The target is a DinB-like domain-containing protein from Cytophagales, and the sequence used here may cover only one domain of it. Its binding site is a mostly helical surface, with contributions from two loops, that mixes aliphatic and aromatic side chains with histidines and other polar residues.

Target sequence: MTTELITQLWQFNQGAASGAIRKLTPENFRNRLTPETASAGFVALHSAEIMHRLATMLFGRELGIELQAVGGVSDDGKLLDLAAVKQLVEDSYAMIADHIQQTSDTQWAERVQSPFGEVSRLQLLTFLMHHNSYHAGQIAQAIKKGKEFAL

The starting design is a three-helix minibinder of 67 residues: MSFFSRSQSLLIDFVDAVSDGDMDAAEDIAEQAISLYQDAYEYALYELPPDEKDEEFEKLLKKVGFY

Computed backbone of the complex, before any changes:
């Protein structure tokens, strides 16, 4: 029951973000709203990396990737592999969906450690859903209203 | 209220309903959250999501290192 509702919420969270991610192209993924803000591609990488970082706290998973866009790291214009970033986003959503399916209803109330202190597993997952939606909006804005800057 | 602030509020209410064992409320809230995500998905396909900055959420993200 609970896991079924959470599965539906996760699937629709992915649907909302996927539109923005699919609009990333070689021509626009370096777009940013200002020289000081992150590019659309960097925000997409950041979103995927946070999914992996939070999966360690949510599900006890090993990190398995190197974090390049987490911890207050500035986007200095370092070249990104757009196809790899898109693939990582898809793989991150699928990885979390698989863990949700393996989580029993009673486990959602269990406490886990997080950047906010001790919270329930469900509370941390809902933060991740919100984080994904927020950054999907940033990506869409950078694509439509942004431009590439010489840094 | 922005889409992101609305989604956060609904997800908090969902957590509370589940924690209270009020599964009828949890299902109703989940349907509202699904509708909100569906609206955002339609905007991402055909229009941009609302260009609104959630200043409280951004402060939180910077505080915890997620920005």
């Amino acid at each position: 029951m609970t896991t079924e509702l959470i599965t539906q919420l996760w699937q629709f969270n992915q649907g909302a973000a996927s539109g923005a991610i699919r609009k990333l192209t070689p021509e626009n993924f370096r777009n940013r709203l200002t020289p000081e803000t992150a590019s659309a591609g960097f925000v997409a990488l950041h979103s995927a990396e946070i999914m992996h970082r939070l999966a360690t706290m949510l599900f006890g998973r090993e990190l398995g990737i190197e974090l390049q866009a987490v911890g207050g790291v500035s986007d200095d214009g370092k070249l990104l592999d757009l196809a790899a970033v898109k693939q990582l986003v898809e793989d991150s959503y699928a990885m979390i969906a698989d863990h949700i399916q393996q989580t029993s209803d009673t486990q959602w109330a269990e406490r886990v450690q997080s950047p906010f202190g001790e919270v329930s597993r469900l509370q941390l997952l809902t933060f991740l859903m919100h984080h994904n939606s927020y950054h999907a909006g940033q990506i869409a804005q950078a694509i439509k209203k942004g431009k590439e800057f010489a840094l | 209220m922005s889409f992101f602030s609305r989604s956060q509020s609904l997800l908090i209410d969902f957590v509370d309903a589940v924690s209270d064992g009020d599964m009828d409320a949890a299902e109703d809230i989940a349907e509202q959250a699904i509708s909100l995500y569906q609206d955002a998905y339609e905007y991402a396909l055909y229009e941009l999501p609302p260009d609104e900055k959630d200043e409280e959420f951004e402060k939180l993200l910077k505080k915890v290192g997620f920005y």

All structures and binding effects described here come from computation, not experiment. Each candidate is made from the working design, the best binder up to that point, and is compared with it. Mutations always refer to the binder.

## Candidate 1: p.Phe14Tyr

This mutation adds a hydroxyl to Phe14 in binder helix 1, which rests against target Leu5, Ile6, Leu9 and Leu122. The binder bearing p.Phe14Tyr is predicted to stick to the target about as well as the working design, which stays unchanged. The binder shifts, and Tyr14 contacts target Met1, Thr2 and Leu5 while hydrogen bonding to the Met1 backbone. These gains may offset the hydrophobic contacts it gives up.

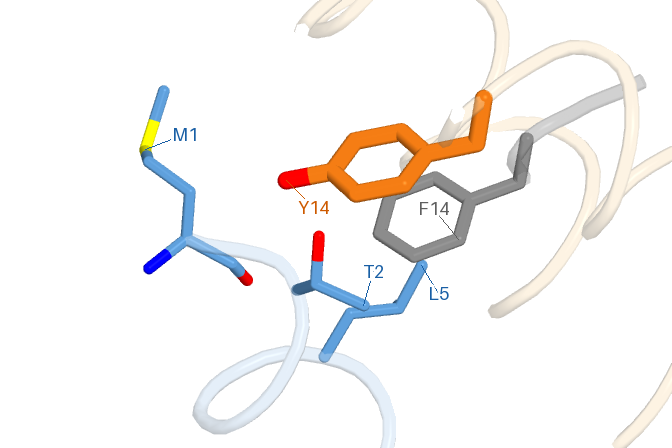
Close-up of p.Phe14Tyr with the old binder laid onto the new pose, showing the old side chain in gray, the new one in orange, and target Met1, Thr2 and Leu5 in blue. Only one of the repeated predictions is pictured each time, with dashes for its possible hydrogen bonds; the discussion ignores those that don't recur across predictions.

## Candidate 2: p.Phe4Tyr and p.Phe57Leu

Binder Phe4, in helix 1, contacts target Ser133 and Tyr134 and makes a backbone hydrogen bond with His130. Binder Phe57, in helix 3, sits among target Phe127, His130, His131 and Tyr134. With the working design as the baseline, the two mutations lower predicted affinity and are dropped. No reliable binding pose emerges. Losing a ring from the aromatic cluster is a plausible cause, but neither mutation is tested alone.

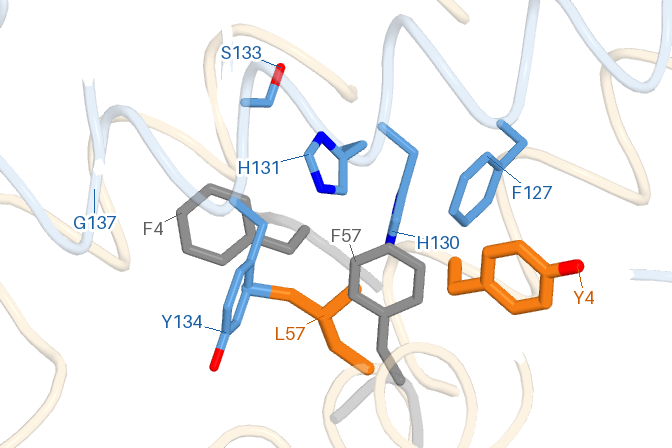
Mutations p.Phe57Leu and p.Phe4Tyr beside target Phe127, His130, His131 and Tyr134.

## Candidate 3: p.Tyr41Phe

This mutation removes the hydroxyl of Tyr41 in binder helix 2, a residue that lies against target Gly15 and hydrogen bonds to Arg22. Predicted binding after p.Tyr41Phe is weaker, so tyrosine stays. The variant cannot be placed with confidence, but the missing hydroxyl suggests that the bond to Arg22 matters.

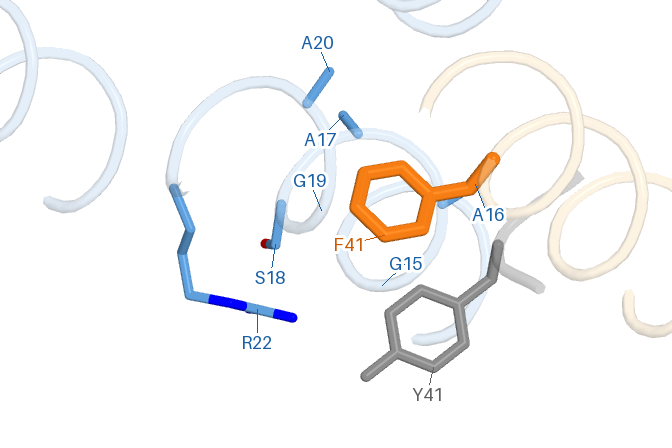
Mutation p.Tyr41Phe laid onto the earlier pose, near target Gly15, Gly19 and Arg22.

## Candidate 4: p.Ile34Ala and p.Glu58Tyr

Binder Ile34, in helix 2, contacts target Phe12, while binder Glu58, in helix 3, touches and hydrogen bonds to target Tyr134. In the modelled complex, the pair is an affinity-reducing change and is discarded. The new contacts are uncertain. Alanine may leave a gap beside Phe12, or the bulky tyrosine may fit poorly beside Tyr134.

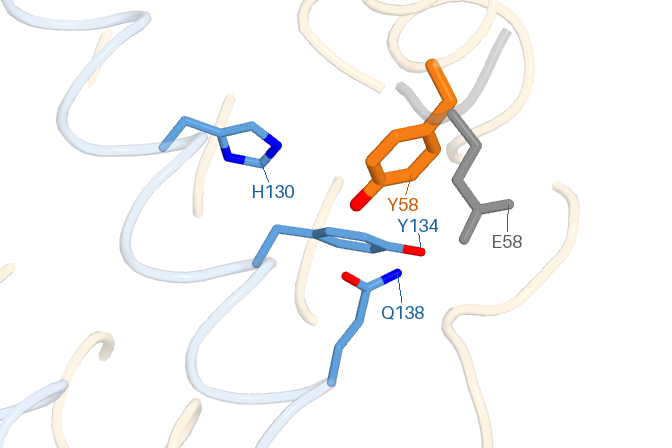
Mutation p.Glu58Tyr with target His130, Tyr134 and Gln138.

## Candidate 5: p.Tyr37Ile and p.Leu48Ile

Binder Tyr37, in helix 2, lies against target Phe12 and Asn13, and binder loop residue Leu48 only grazes target Gln141. The binder bearing both mutations is expected to stick less well than the working design and is not kept. Its placement is unresolved. Tyr37 has more contact to lose, which makes its replacement the likelier cause, although the effects are not separated.

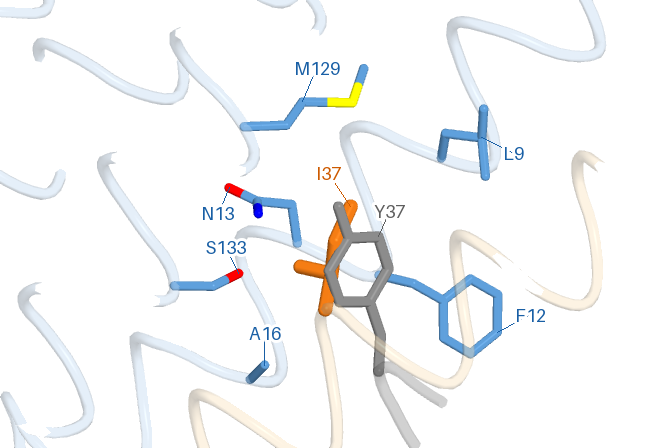
Mutation p.Tyr37Ile laid onto the earlier pose, near target Phe12, Asn13 and Ala16.

## Candidate 6: p.Val15Asp and p.Ala44Glu

Binder Val15, in helix 1, contacts target Leu122, Gln123 and Thr126, whereas binder loop residue Ala44 has no consistent partner. Relative to the working design, these two acidic substitutions lower predicted affinity, and neither is retained. No dependable pose is found. Burying a carboxylate beside Leu122 would probably be costly, though binder Glu44 could also contribute.

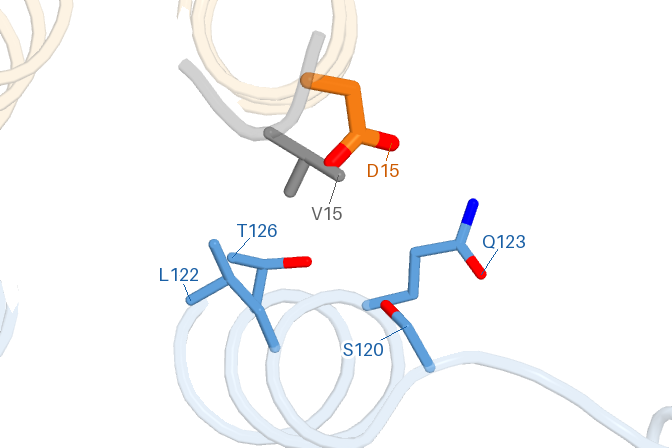
Mutation p.Val15Asp laid onto the earlier pose, near target Leu122, Gln123 and Thr126.

## Candidate 7: p.Ala33Pro

Ala33 sits in binder helix 2 and makes only marginal contact with target Leu9. Computed binding after p.Ala33Pro is weaker, and alanine remains. The bound arrangement is uncertain. Proline lacks the backbone amide hydrogen needed for helical hydrogen bonding, so it probably distorts a helix that carries several interface residues.

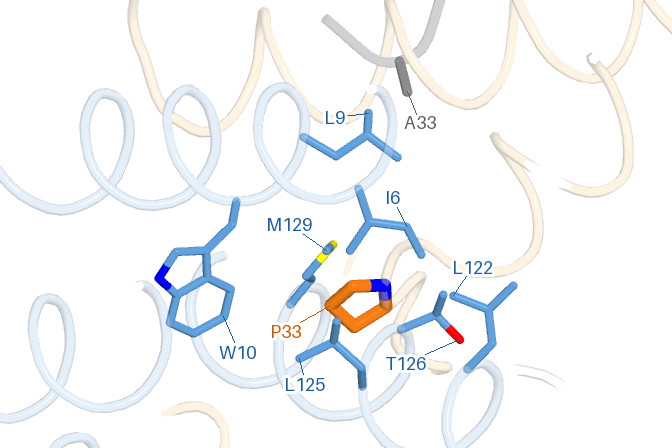
Mutation p.Ala33Pro laid onto the earlier pose, near target Ile6, Leu9 and Trp10.

## Candidate 8: p.Pro49Tyr

Pro49 lies in a binder loop and just brushes target Gln141. For the modelled complex, p.Pro49Tyr is an affinity-reducing change and is set aside. There is no trustworthy pose, and the small original contact does not explain the loss. Proline's rigidity may help shape the loop.

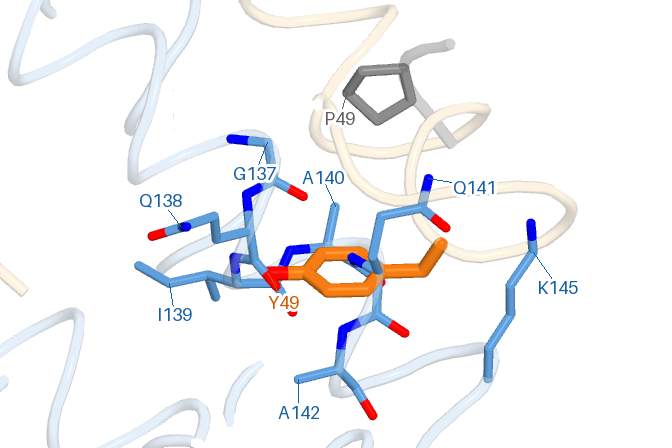
Mutation p.Pro49Tyr laid onto the earlier pose, near target Gln138, Ala140 and Gln141.

## Candidate 9: p.Gln8Tyr

Gln8, in binder helix 1, rests against target His130. The binder bearing p.Gln8Tyr is predicted to stick far better than the working design and takes its place. Tyr8 has the same partner, and its flat ring may fit the histidine better than a flexible glutamine does. Elsewhere, binder Phe4, Met23 and Ile34 gain contacts with target Gly137, Thr2 and Gln8, respectively.

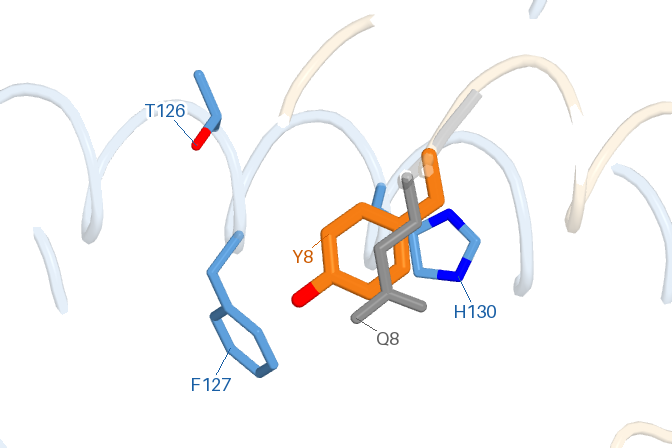
Mutation p.Gln8Tyr with target Thr126, Phe127 and His130.

## Candidate 10: p.Phe4His

Phe4, in binder helix 1, now contacts target Ser133, Tyr134 and Gly137. With the working design as the baseline, p.Phe4His raises predicted affinity and is carried forward. His4 retains only the Tyr134 contact, so the contacts do not account for the gain. A smaller, more polar ring may suit this position.

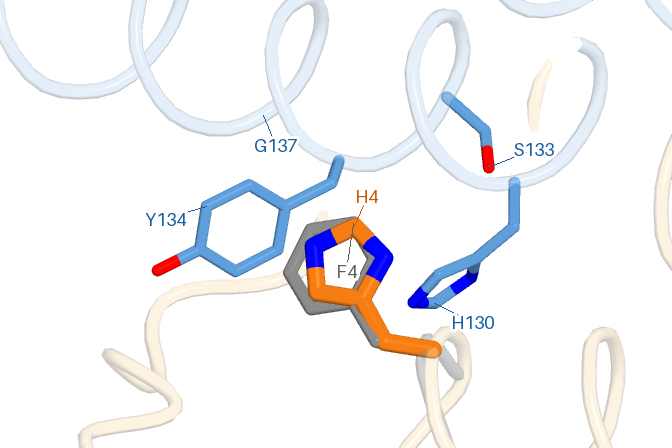
Mutation p.Phe4His with target His130, Ser133, Tyr134 and Gly137.

## Candidate 11: p.Tyr8Asp

This mutation replaces Tyr8, the binder helix 1 residue lying against target His130, with a short acidic side chain. Predicted binding after p.Tyr8Asp is much weaker, so Tyr8 stays. The variant has no well-defined pose. Tyrosine outperforms both glutamine and aspartate here, which suggests that His130 favors a broad ring over a smaller polar group.

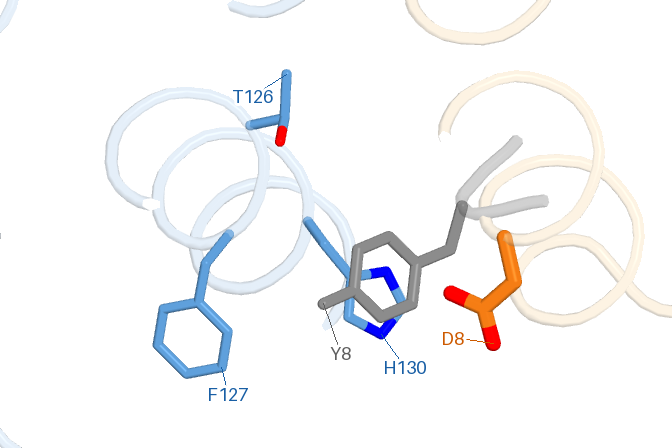
Mutation p.Tyr8Asp laid onto the earlier pose, near target Thr126, Phe127 and His130.

## Candidate 12: p.Leu48Glu and p.Glu58Gln

Binder loop residue Leu48 now contacts target Ala140. Glu58, in binder helix 3, lies against target Tyr134 and hydrogen bonds to it and to Gln138. In the modelled complex, the pair is an affinity-enhancing change, and both mutations join the working design.

Glu48 only skims target Gln141, and Gln58 keeps the hydrogen bond to Tyr134. Binder Tyr46 gains contacts with target Gly19 and Ala20, as does binder Ala30 with target Leu5. Binder His4 leaves Tyr134, and binder Ala44 and Asp54 lose backbone hydrogen bonds to the target. The gain may reflect a resettled loop, but cannot be assigned to either mutation.

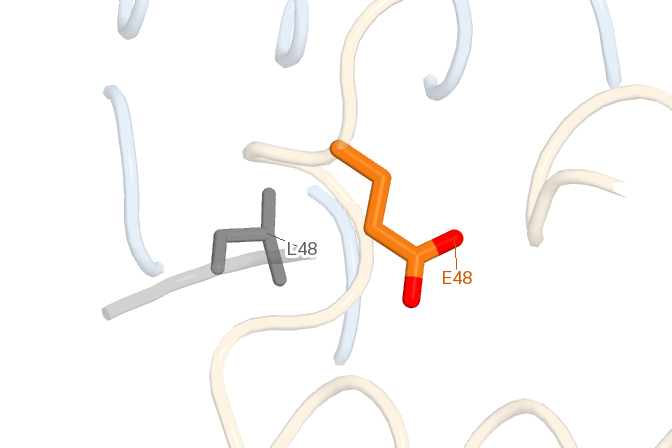
Mutation p.Leu48Glu with the old binder laid onto the new pose and no target residue close enough to draw.

## Candidate 13: p.Val15Ala and p.Pro50Phe

Val15, in binder helix 1, contacts target Leu122, Gln123 and Thr126, while binder loop residue Pro50 scarcely reaches target Tyr134. The binder bearing both mutations is predicted to stick better and becomes the working design. Ala15 touches only Leu122, but Phe50 spreads across target Tyr134, Gly137 and Gln138. Binder Tyr46 also gains a hydrogen bond to target Lys23. The added aromatic surface could explain the improvement, although this candidate does not separate the two mutations.

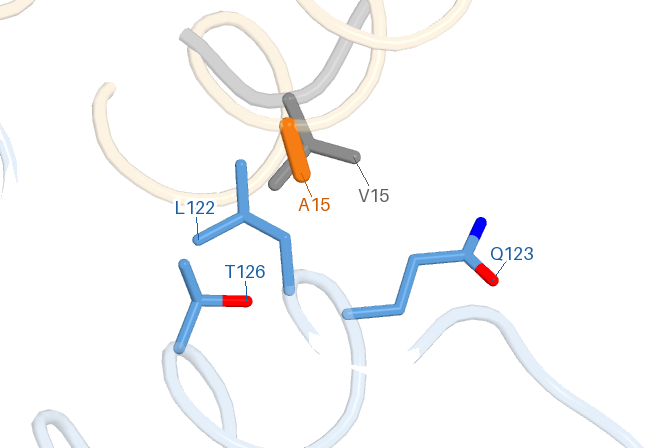
Mutation p.Val15Ala with target Leu122, Gln123 and Thr126.

## Candidate 14: p.Phe50Leu

This mutation puts an aliphatic side chain in place of binder loop residue Phe50, which covers target Tyr134, Gly137 and Gln138. Against the working design, p.Phe50Leu sharply lowers predicted affinity and is rejected. Leu50 makes only glancing contact with Tyr134, and binder Tyr46 loses its interactions with target Gly19 and Lys23. Hydrophobicity alone appears insufficient here, as the ring probably both covers this patch and steadies the loop.

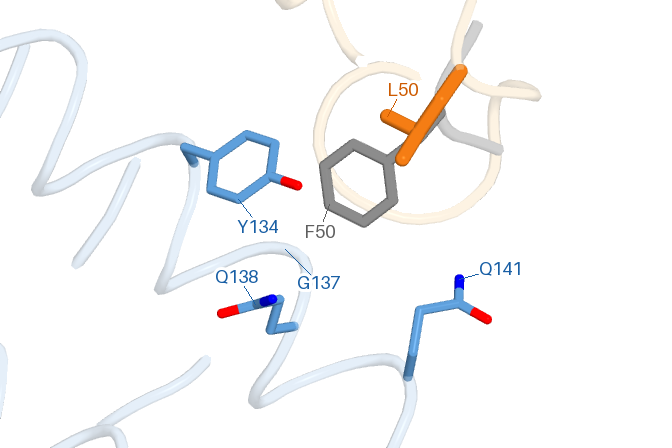
Mutation p.Phe50Leu with target Tyr134, Gly137, Gln138 and Gln141.

## Candidate 15: p.Tyr37Leu

Tyr37, in binder helix 2, now contacts target Phe12, Asn13 and Ala16 and hydrogen bonds to Asn13. Computed binding after p.Tyr37Leu is far weaker, so tyrosine is kept. Leu37 still touches Phe12 and Asn13 but loses the Ala16 contact and the hydrogen bond. The position seems to need tyrosine's reach or its hydroxyl, consistent with the earlier candidate carrying isoleucine.

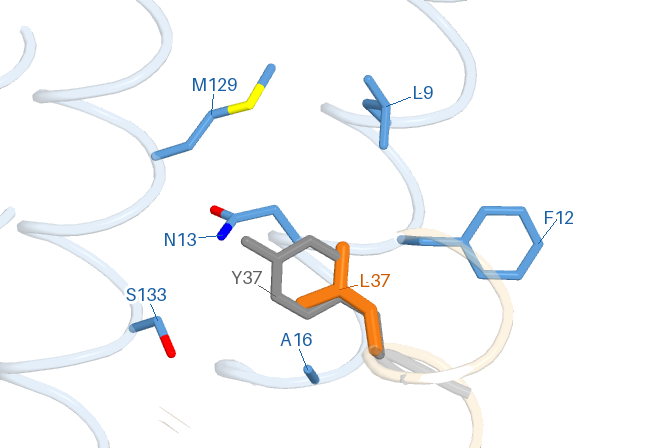
Mutation p.Tyr37Leu with target Leu9, Phe12, Asn13 and Ala16.

## Candidate 16: p.Leu60Met

Leu60, in binder helix 3, sits against Phe116 in a target loop. In the modelled complex, p.Leu60Met is a strongly affinity-reducing change and is not adopted. Met60 keeps that contact and also reaches target Phe127. However, binder Tyr46 loses its hold on target Gly19 and Lys23, and binder Glu47 loses a backbone hydrogen bond with target Gln141. The longer side chain may alter how the binder sits, at the loop's expense.

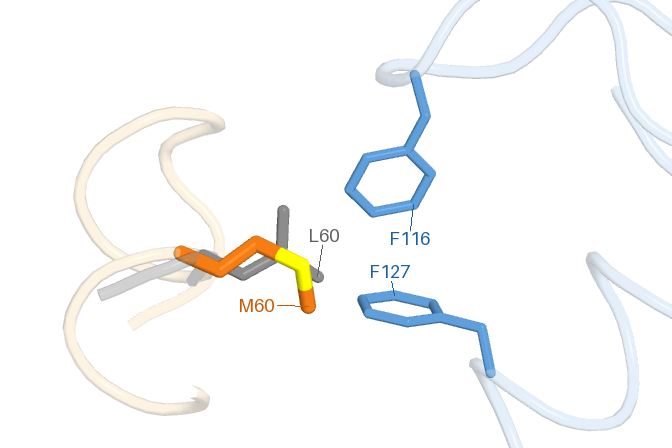
Mutation p.Leu60Met with target Phe116 and Phe127.

## Final design and target preferences

The best design overall is candidate 13, which carries p.Phe4His, p.Gln8Tyr, p.Val15Ala, p.Leu48Glu, p.Pro50Phe and p.Glu58Gln. It is predicted to bind far better than the starting design, and its interface is modelled with confidence.

Final sequence: MSFHSRSYSLLIDFADAVSDGDMDAAEDIAEQAISLYQDAYEYALYEEPFDEKDEEFQKLLKKVGFY

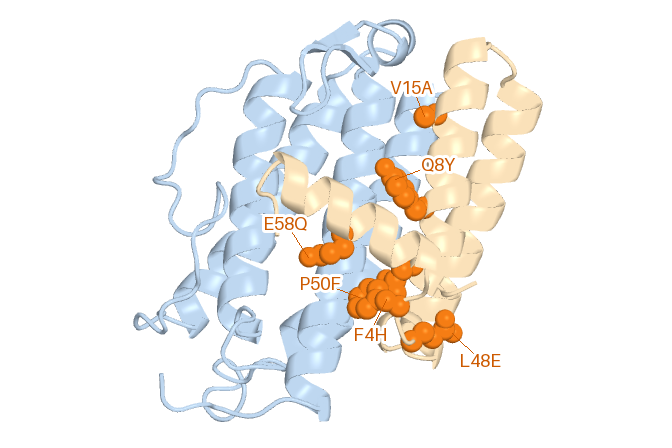
The final complex, with the target in pale blue, the binder in pale orange and side chains that differ from the start as orange spheres.

The predictions favor aromatic side chains along the target helix that carries His130 and Tyr134. The evidence is clearest for binder Tyr8 and Phe50, while binder Phe57 is tested only in a pair. They also favor tyrosine at binder positions 37 and 41, where it hydrogen bonds to target Asn13 and Arg22, respectively. Leucine is preferred to methionine at binder position 60, and histidine to phenylalanine at position 4. Binder Ala15, Glu48 and Gln58 are supported only as parts of paired mutations.

The modelled interface also relies on hydrophobic binder residues Leu11, Phe14, Ile34, Leu61 and Phe66, with tyrosine tolerated at position 14. In the binder loop, Tyr46 hydrogen bonds to target Lys23, and Glu47 forms salt bridges with target Lys23 and Lys144, although neither binder residue is varied.

On the binder, the predictions argue against aspartate at position 8, leucine in place of the rings at 37 and 50, removal of the Tyr41 hydroxyl, proline at helical position 33, and tyrosine in place of Pro49. They favor side chains that fit their own patch of the target while leaving the loop's contacts intact.